The target is a Rieske domain-containing protein from Geodermatophilaceae.

Target sequence: MHPPCLSRRALLGAGGLTLTLTACGGVPSVEGAGPGDPITALADVPEEGALDIEVDGRRVLVVRTGEDAVVAWDAECPHQGCRVRALVGGGLGCPCHGSEFAPDTGDVLAGPATTGLTPLAVSVRGADVVLG

Starting nanobody, numbered sequentially along the chain: QVQLVESGGGLVQAGGSLRLSCAASGRTFNINNMGWFRQAPGKEREFVAVVFWESGSTDYAHSVKGRFTISRDNAKNTVYLQMNSLKPEDTAVYYCAVIQLLTSTVIERYWGQGTQVTVSS

The predicted pose of the binder on its target:
Amino acid sequence: MHPPCLSRRALLGAGGLTLTLTACGGVPSVEGAGPGDPITALADVPEEGALDIEVDGRRVLVVRTGEDAVVAWDAECPHQGCRVRALVGGGLGCPCHGSEFAPDTGDVLAGPATTGLTPLAVSVRGADVVLG
Amino acid sequence: QVQLVESGGGLVQAGGSLRLSCAASGRTFNINNMGWFRQAPGKEREFVAVVFWESGSTDYAHSVKGRFTISRDNAKNTVYLQMNSLKPEDTAVYYCAVIQLLTSTVIERYWGQGTQVTVSS
């Protein structure tokens, strides 16, 4: 992985404004994030769908629930661990076996998964989405 | 857009066999997988079988493992479901599905119109 993932974290700590989150050659990545640390800019979270990022090796989906409100989910599908992604038309979907989840609650909408997505505690602080 | 055309459904006695097929046409780039789901009257749609397009690997619901076999023909963008040892509880509308990778982070799923399978005792 390209070192921009470490640079992304450092730039966020310094007030990370207009960084391209794709500098890591895949999804944006943040390392060493503790409570209160920014993991992404609020402006980067789409009004529809989800922002796909990596936080300390975990793949995370960040979803808007309001103008200044977000939720975040561990993208690991509880069925067999495939990476859940945004579906065209709304919702979150597992590409492997077709499980679907409510973006705002993480609840199962369609199996074979039988449990919902694991939440990651986040909140909005100014222009940032922060852990905890 | 992707269009999915299922065929091969019908009425069969318990213990019998059917073979379903599903052909994908239209904008069929970046197929991640194709597979089958089913929905019995009054029940939720459930996963049956999937084949992953790049690797060719397959997976099955526990209720059909050992009785159903999914296979593919990549040249025709077609998937088949061989259903053996059919039971009345296999009665359902069977839907073909395809998942495409629209981007590295966004997927799109398409459904066929379904084909009825009825297993009589």

Every structure and every change in binding here is a prediction, not a measurement.

We begin with D59G and V106N. Given these mutations, the variant is expected to bind far more weakly than its parent sequence, and it has no reliable placement on the target. The binder's Asp59 starts out hydrogen bonded to target Gln80 and His97, while its Val106 rests against target Ala86. Removing the first side chain and making the second polar could each be costly.

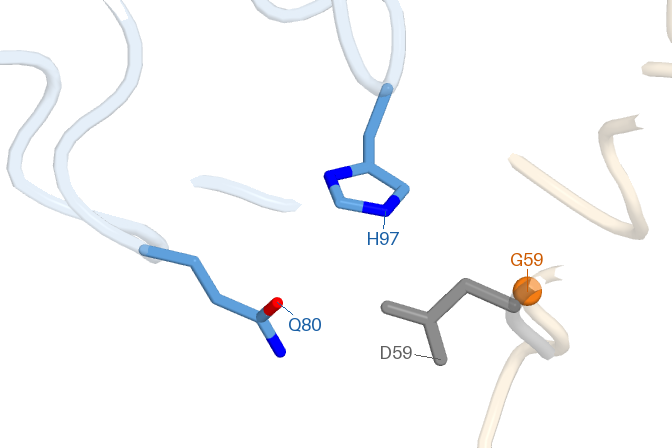
D59G is shown beside target Gln80 and His97, with the old side chain gray, the new one orange and target residues blue. Each close-up shows one of several predicted models, with close polar atoms joined by dashes; only those that persist from model to model count as bonds in the text.

The next step combines L102V, I107T and E108S, and the predicted affinity is seemingly lower than the parent's. Binder positions 102 and 108 meet target Val88 much as before. At 107, threonine keeps the backbone hydrogen bonds to target Ala86 and Val88 but loses isoleucine's contact with Arg85 and Pro95, so this spot may prefer a nonpolar side chain. The binder's Asn32 also loses its hydrogen bond to target Pro95.

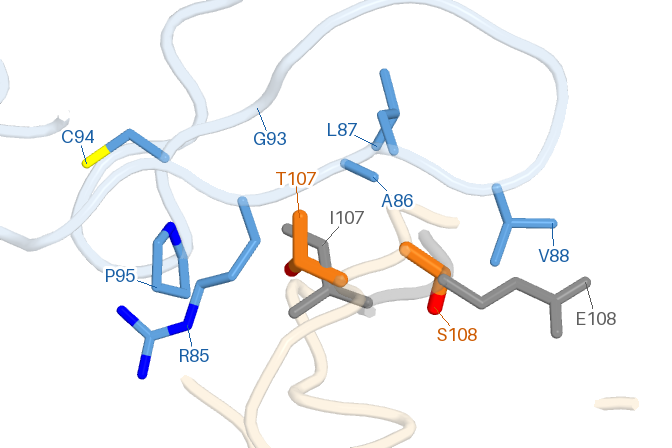
I107T and E108S are shown with target Arg85 through Val88 and Gly93 through Pro95.

Adding N33D, S104R and T105F to the binder should, by prediction, make binding much weaker. In the parent, Asn33 hydrogen bonds to the backbone of target Pro95, the Ser104 backbone bonds to target Arg83, and Thr105 touches target Asp52. New charges or bulk might disturb these contacts, but no dependable arrangement of the variant emerges to tell us.

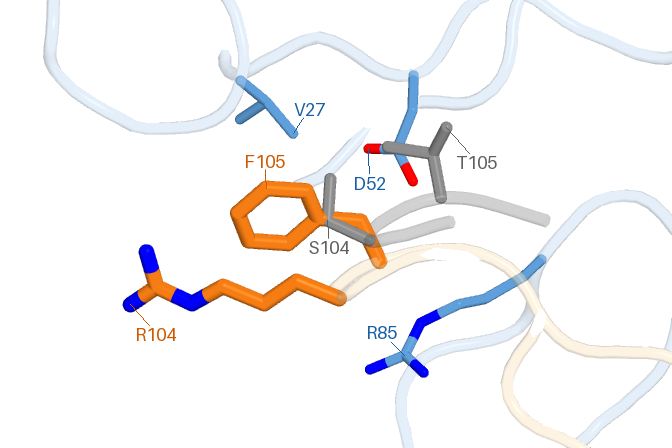
T105F and S104R, overlaid on the parent's pose, appear near target Val27, Asp52 and Arg85.

Where V106M, I107S and E108F are made, the computed affinity drops steeply, and again the binder's placement is uncertain. These neighbors normally run along target Ala86 to Val88, with the binder's Ile107 against target Leu87 and Gly93. A small, polar serine probably fills that space poorly, though the larger residues flanking it may share the blame.

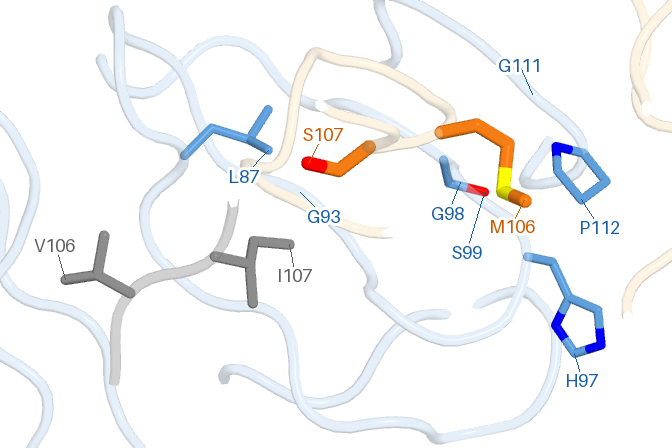
I107S and V106M are overlaid on the parent's pose, with target residues including Leu87, Gly93 and His97.

The F52N, L101E and I107V variant is predicted to bind far better. Binder Phe52 simply leans on target Cys96, whereas asparagine hydrogen bonds to that residue's backbone and also touches His97. Binder Leu101 only grazes target Arg85, whereas glutamate forms a salt bridge with it. Valine at 107 gives up target Pro95 but keeps the backbone pairing. The new polar contacts plausibly explain the gain, although no mutation is tested alone. This becomes the parent sequence.

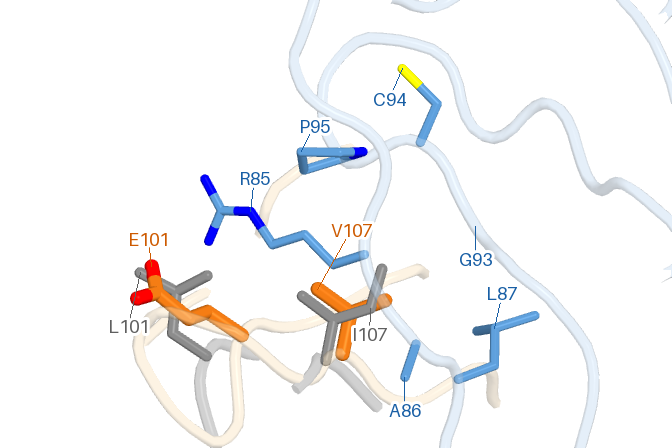
I107V and L101E are shown with target residues including Arg85, Leu87 and Pro95.

Applied to this parent, D59L, L102Q and T105D disfavor binding in the model. The binder's Asp59 now hydrogen bonds to target His79, and leucine keeps the contact without the bond. Binder Asp105 puts a negative charge near target Asp52 and lacks threonine's backbone bond to target Ala86. Either change could matter, while position 102 still only brushes target Val88.

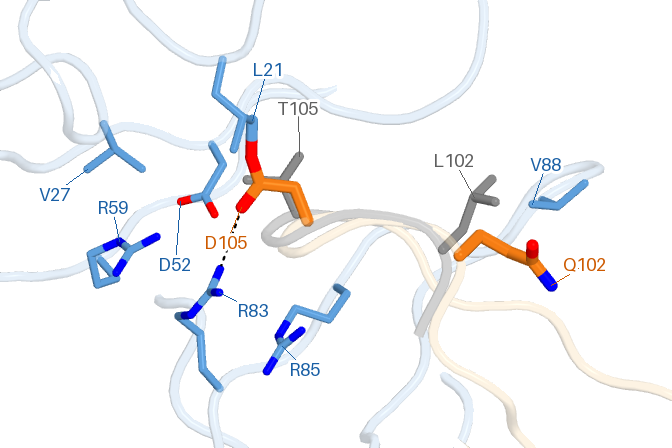
T105D and L102Q appear with target residues including Asp52, Arg83 and Val88.

Given N33F and L102Y, the variant is expected to fall far short of the parent sequence. Tyrosine makes fuller contact with target Val88. Phenylalanine lies against target Pro95 and Cys96, but its ring cannot replace asparagine's hydrogen bond to the Pro95 backbone. The binder's Asn52 loses its bond to target Cys96 as well, suggesting that extra nonpolar contact is a poor trade for these bonds.

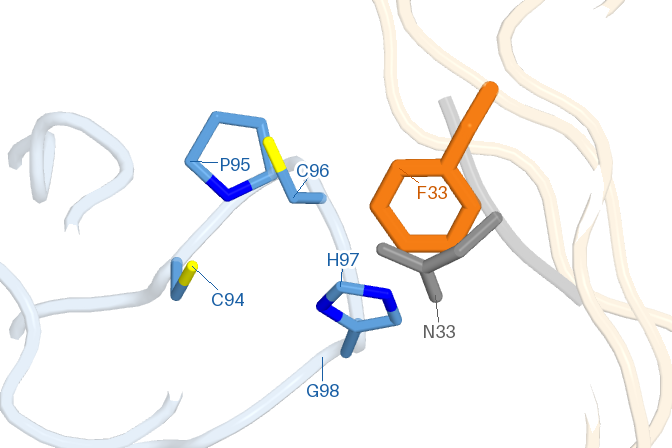
N33F is shown beside target Cys94 through Gly98.

With N52L and E108F, the modelled affinity seems far lower than the parent's. Leucine has no amide to bond with the backbone of target Cys96 and hardly reaches that residue, while phenylalanine meets target Val88 as glutamate does. The binder shifts on the target, and its Ser104 loses a backbone bond to target Arg85. This fits a role for binder Asn52 in holding the orientation, though E108F may contribute.

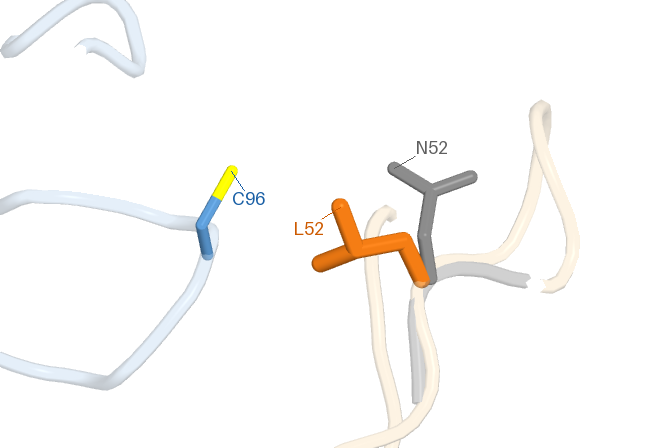
N52L is shown near target Cys96, with the parent binder overlaid on the new pose.

Adding F29G and T105D is predicted to make binding tighter, and we carry both forward. Binder position 29 has no consistent target contact before or after, so contacts cannot explain any effect there. Binder Asp105 still sits near the like charge of target Asp52, but this time it forms a salt bridge with target Arg83 and keeps the backbone bond to Ala86. That may be why the same mutation fares differently in different company.

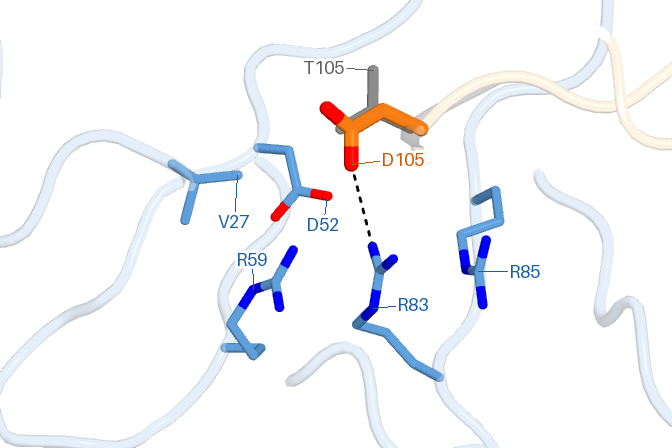
T105D is shown among target Val27, Asp52, Arg59, Arg83 and Arg85.

Where S104T and D105G are made, the predicted affinity slips. The backbone of binder Ser104 hydrogen bonds to target Arg83 and Arg85, but threonine makes no lasting contact. Glycine at 105 picks up a backbone bond to target Arg85, yet loses both the salt bridge and the pairing with Ala86. A branched residue beside a flexible one may reshape this part of the binder's CDR3 loop.

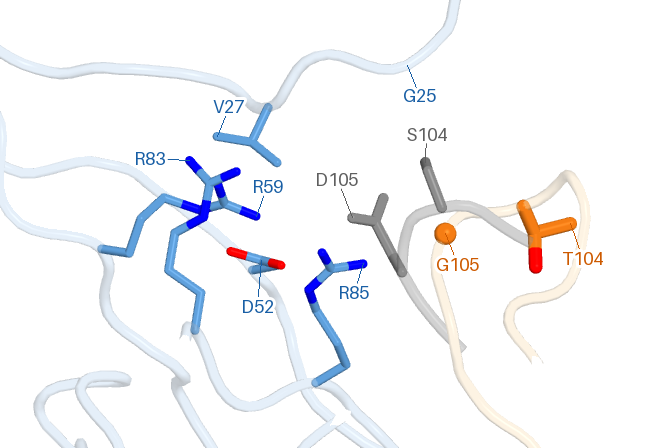
D105G and S104T appear with target residues including Asp52, Arg83 and Arg85.

The N52Y and D105W variant is computed to bind much worse, with no trustworthy pose. Large rings replace the binder side chains that bond to the target's Cys96 backbone and Arg83. Lost polar contacts and crowding are both plausible causes, but this step cannot separate them.

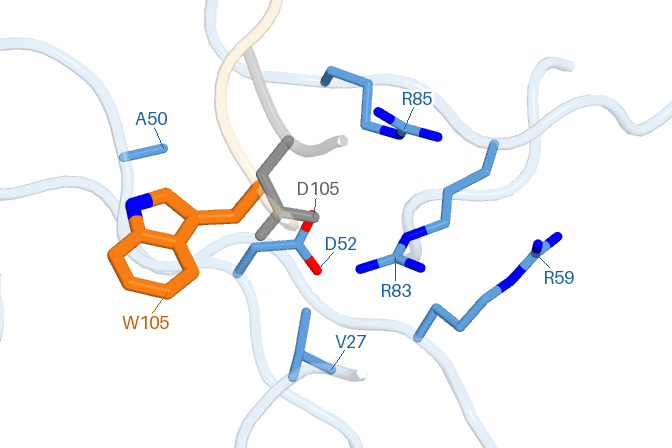
D105W is shown with target residues including Val27, Asp52 and Arg83.

Applied to the parent sequence, N32A and I99M are predicted to favor binding, so both stay. Alanine touches target Pro95 as asparagine does, and methionine meets target Gly98 as isoleucine does. Elsewhere, binder Glu101 gains contact with target Pro95, and binder Asn33 loses contact with target Cys96. The nonpolar surfaces may fit more comfortably, but these small differences do not clearly explain the gain.

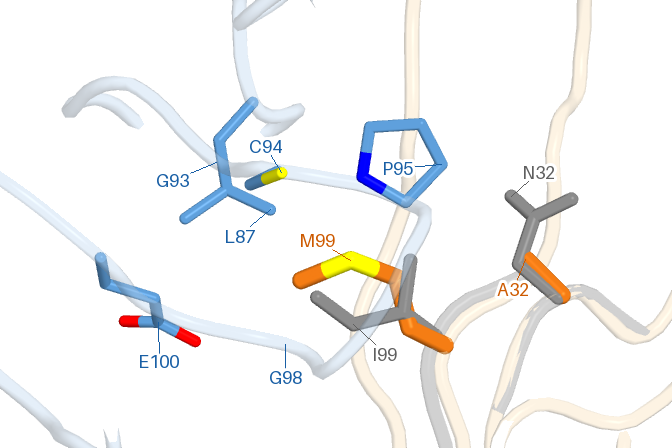
I99M and N32A are shown with target residues including Leu87, Pro95 and Gly98.

Given V106L and R109I, the variant is expected to lag far behind this new parent. Leucine adds contact along target Ala86 to Val88. The binder's Arg109, however, hydrogen bonds to the backbone of target Gly98 and forms a salt bridge with target Glu100. Isoleucine touches both residues but can make neither interaction, which is the likelier source of the loss.

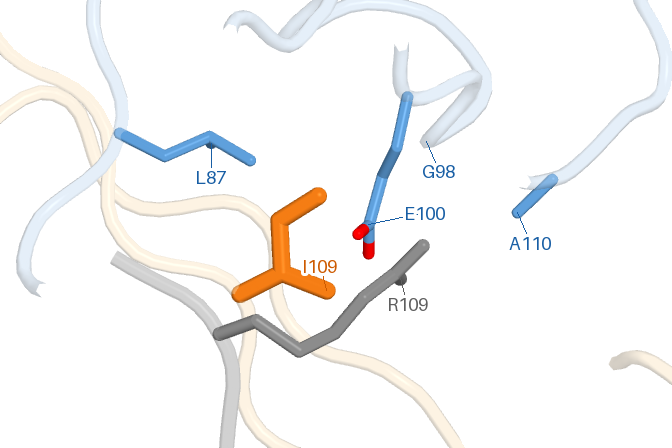
R109I appears beside target Leu87, Gly98, Glu100 and Ala110.

The next step brings N33M, S104A and R109Y, and the computed affinity appears much lower than the parent's. Alanine preserves the backbone bonds made by binder position 104. Methionine lies along target Cys96 to Gly98 without asparagine's bond to Pro95, and tyrosine keeps a bond to target Gly98 but forfeits the salt bridge to Glu100. Once more, added packing seems unable to repay lost polar interactions.

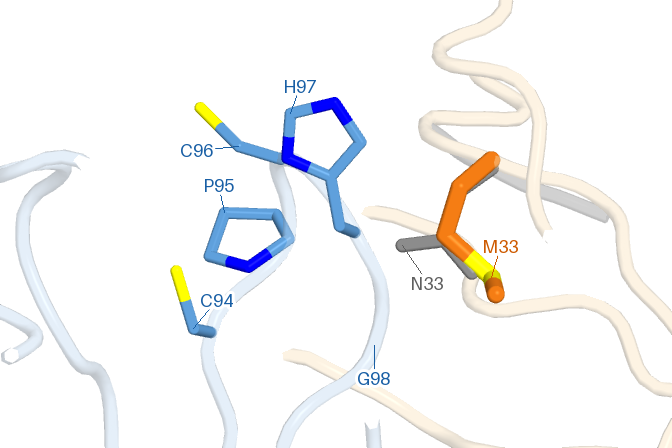
N33M is shown beside target Cys94 through Gly98.

Adding M99W and V106Y should weaken binding greatly, according to the prediction. Tryptophan reaches beyond methionine's partner, target Gly98, to Leu87, Gly93, Cys94 and Glu100, and tyrosine presses on target Ala86 and Val88, which valine only skims. Meanwhile, binder Phe37 and Val50 lose touch with target Ala110 and Pro112, and binder Ser104 loses its bond to target Arg85. Bulk in one place may be prying the interface apart elsewhere.

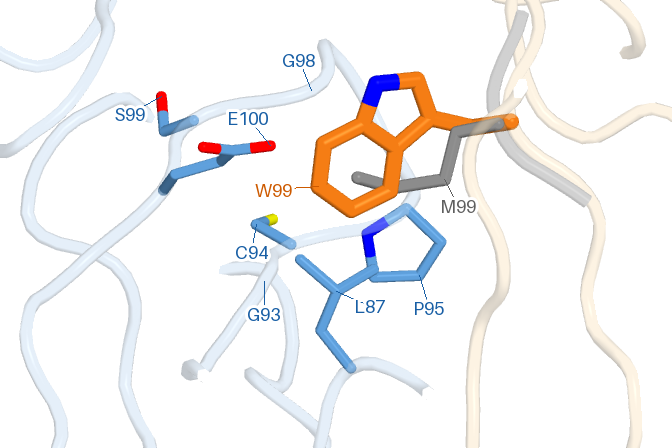
M99W is shown with target residues including Leu87, Cys94, Gly98 and Glu100.

Where D105Y and V106L are made, the predicted affinity is roughly preserved, and the parent sequence stays. Tyrosine gives up the salt bridge to target Arg83, but it removes the like charge near Asp52, rests against Val27 and Asp52, and keeps the backbone bond to Ala86. These effects may cancel. Leucine sits more fully against target Ala86 and Val88, and its apparent tolerance here points toward R109I as the cause of the earlier loss.

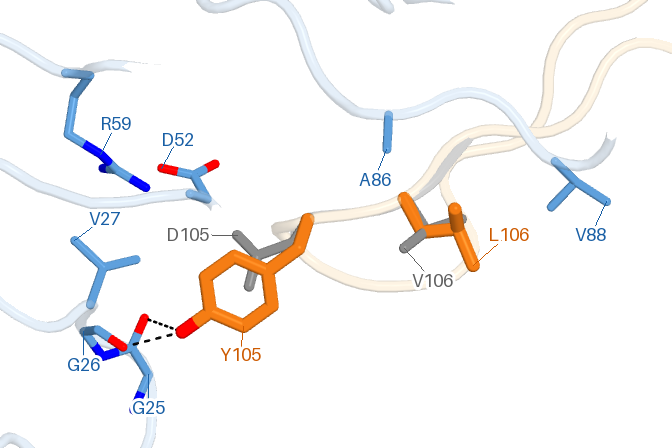
D105Y and V106L appear with target residues including Val27, Asp52, Ala86 and Val88.

The N33R and S57L variant is predicted to bind far worse and cannot be placed with confidence. In the parent, Asn33 bonds to the backbone of target Pro95, and binder Ser57 bonds to target His97. Leucine lacks serine's hydroxyl and arginine is much longer than asparagine, so both bonds may be lost.

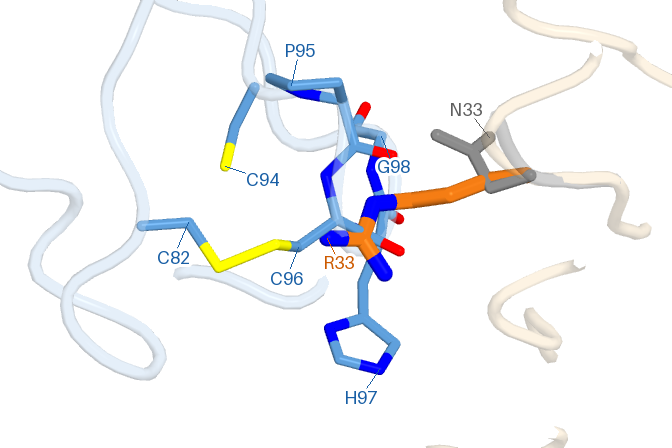
N33R, overlaid on the parent's pose, is shown with target Cys82 and Cys94 through Gly98.

The best design overall therefore carries F29G, N32A, F52N, I99M, L101E, T105D and I107V. It is predicted to bind far better than the starting nanobody, and its interface is modelled with confidence.

Final sequence: QVQLVESGGGLVQAGGSLRLSCAASGRTGNIANMGWFRQAPGKEREFVAVVNWESGSTDYAHSVKGRFTISRDNAKNTVYLQMNSLKPEDTAVYYCAVMQELTSDVVERYWGQGTQVTVSS

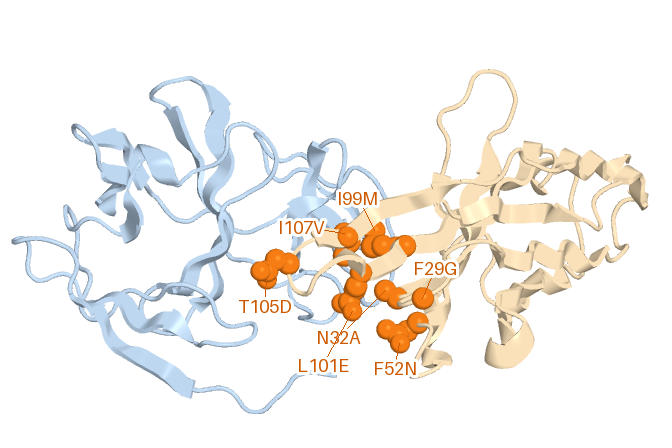
The whole final complex is shown with the target pale blue, the binder pale orange and the side chains that differ from the start as orange spheres.

So what does this target want from a binder? Along its loop from Pro95 to His97, the predictions favor compact polar side chains: binder Asn33 and Asn52 bonding to the backbone, and Ser57 to the histidine. They also favor binder Asp59 next to target His79, and binder Arg109 paired with target Glu100 and the Gly98 backbone.

Along the target's stretch from Arg83 to Val88, they favor backbone hydrogen bonds from binder positions 104, 105 and 107, with a nonpolar side chain such as valine at 107. Position 105 can take aspartate or, alongside Leu106, tyrosine, and glutamate at 101 appears to suit the neighborhood of target Arg85. Nonpolar support comes from binder Ala32 and Met99 against target Pro95 and Gly98, and from binder Phe37, Phe47 and Val50 against target Ala110 to Pro112.

Because the mutations come in groups, these individual preferences remain inferences. Taken together, the predictions argue against bulky replacements at binder positions 33 and 52, small polar residues at 107, removing the charge at 59 or 109, and large rings at 99 and 106 together. More contact is not favored when it costs these well-placed hydrogen bonds.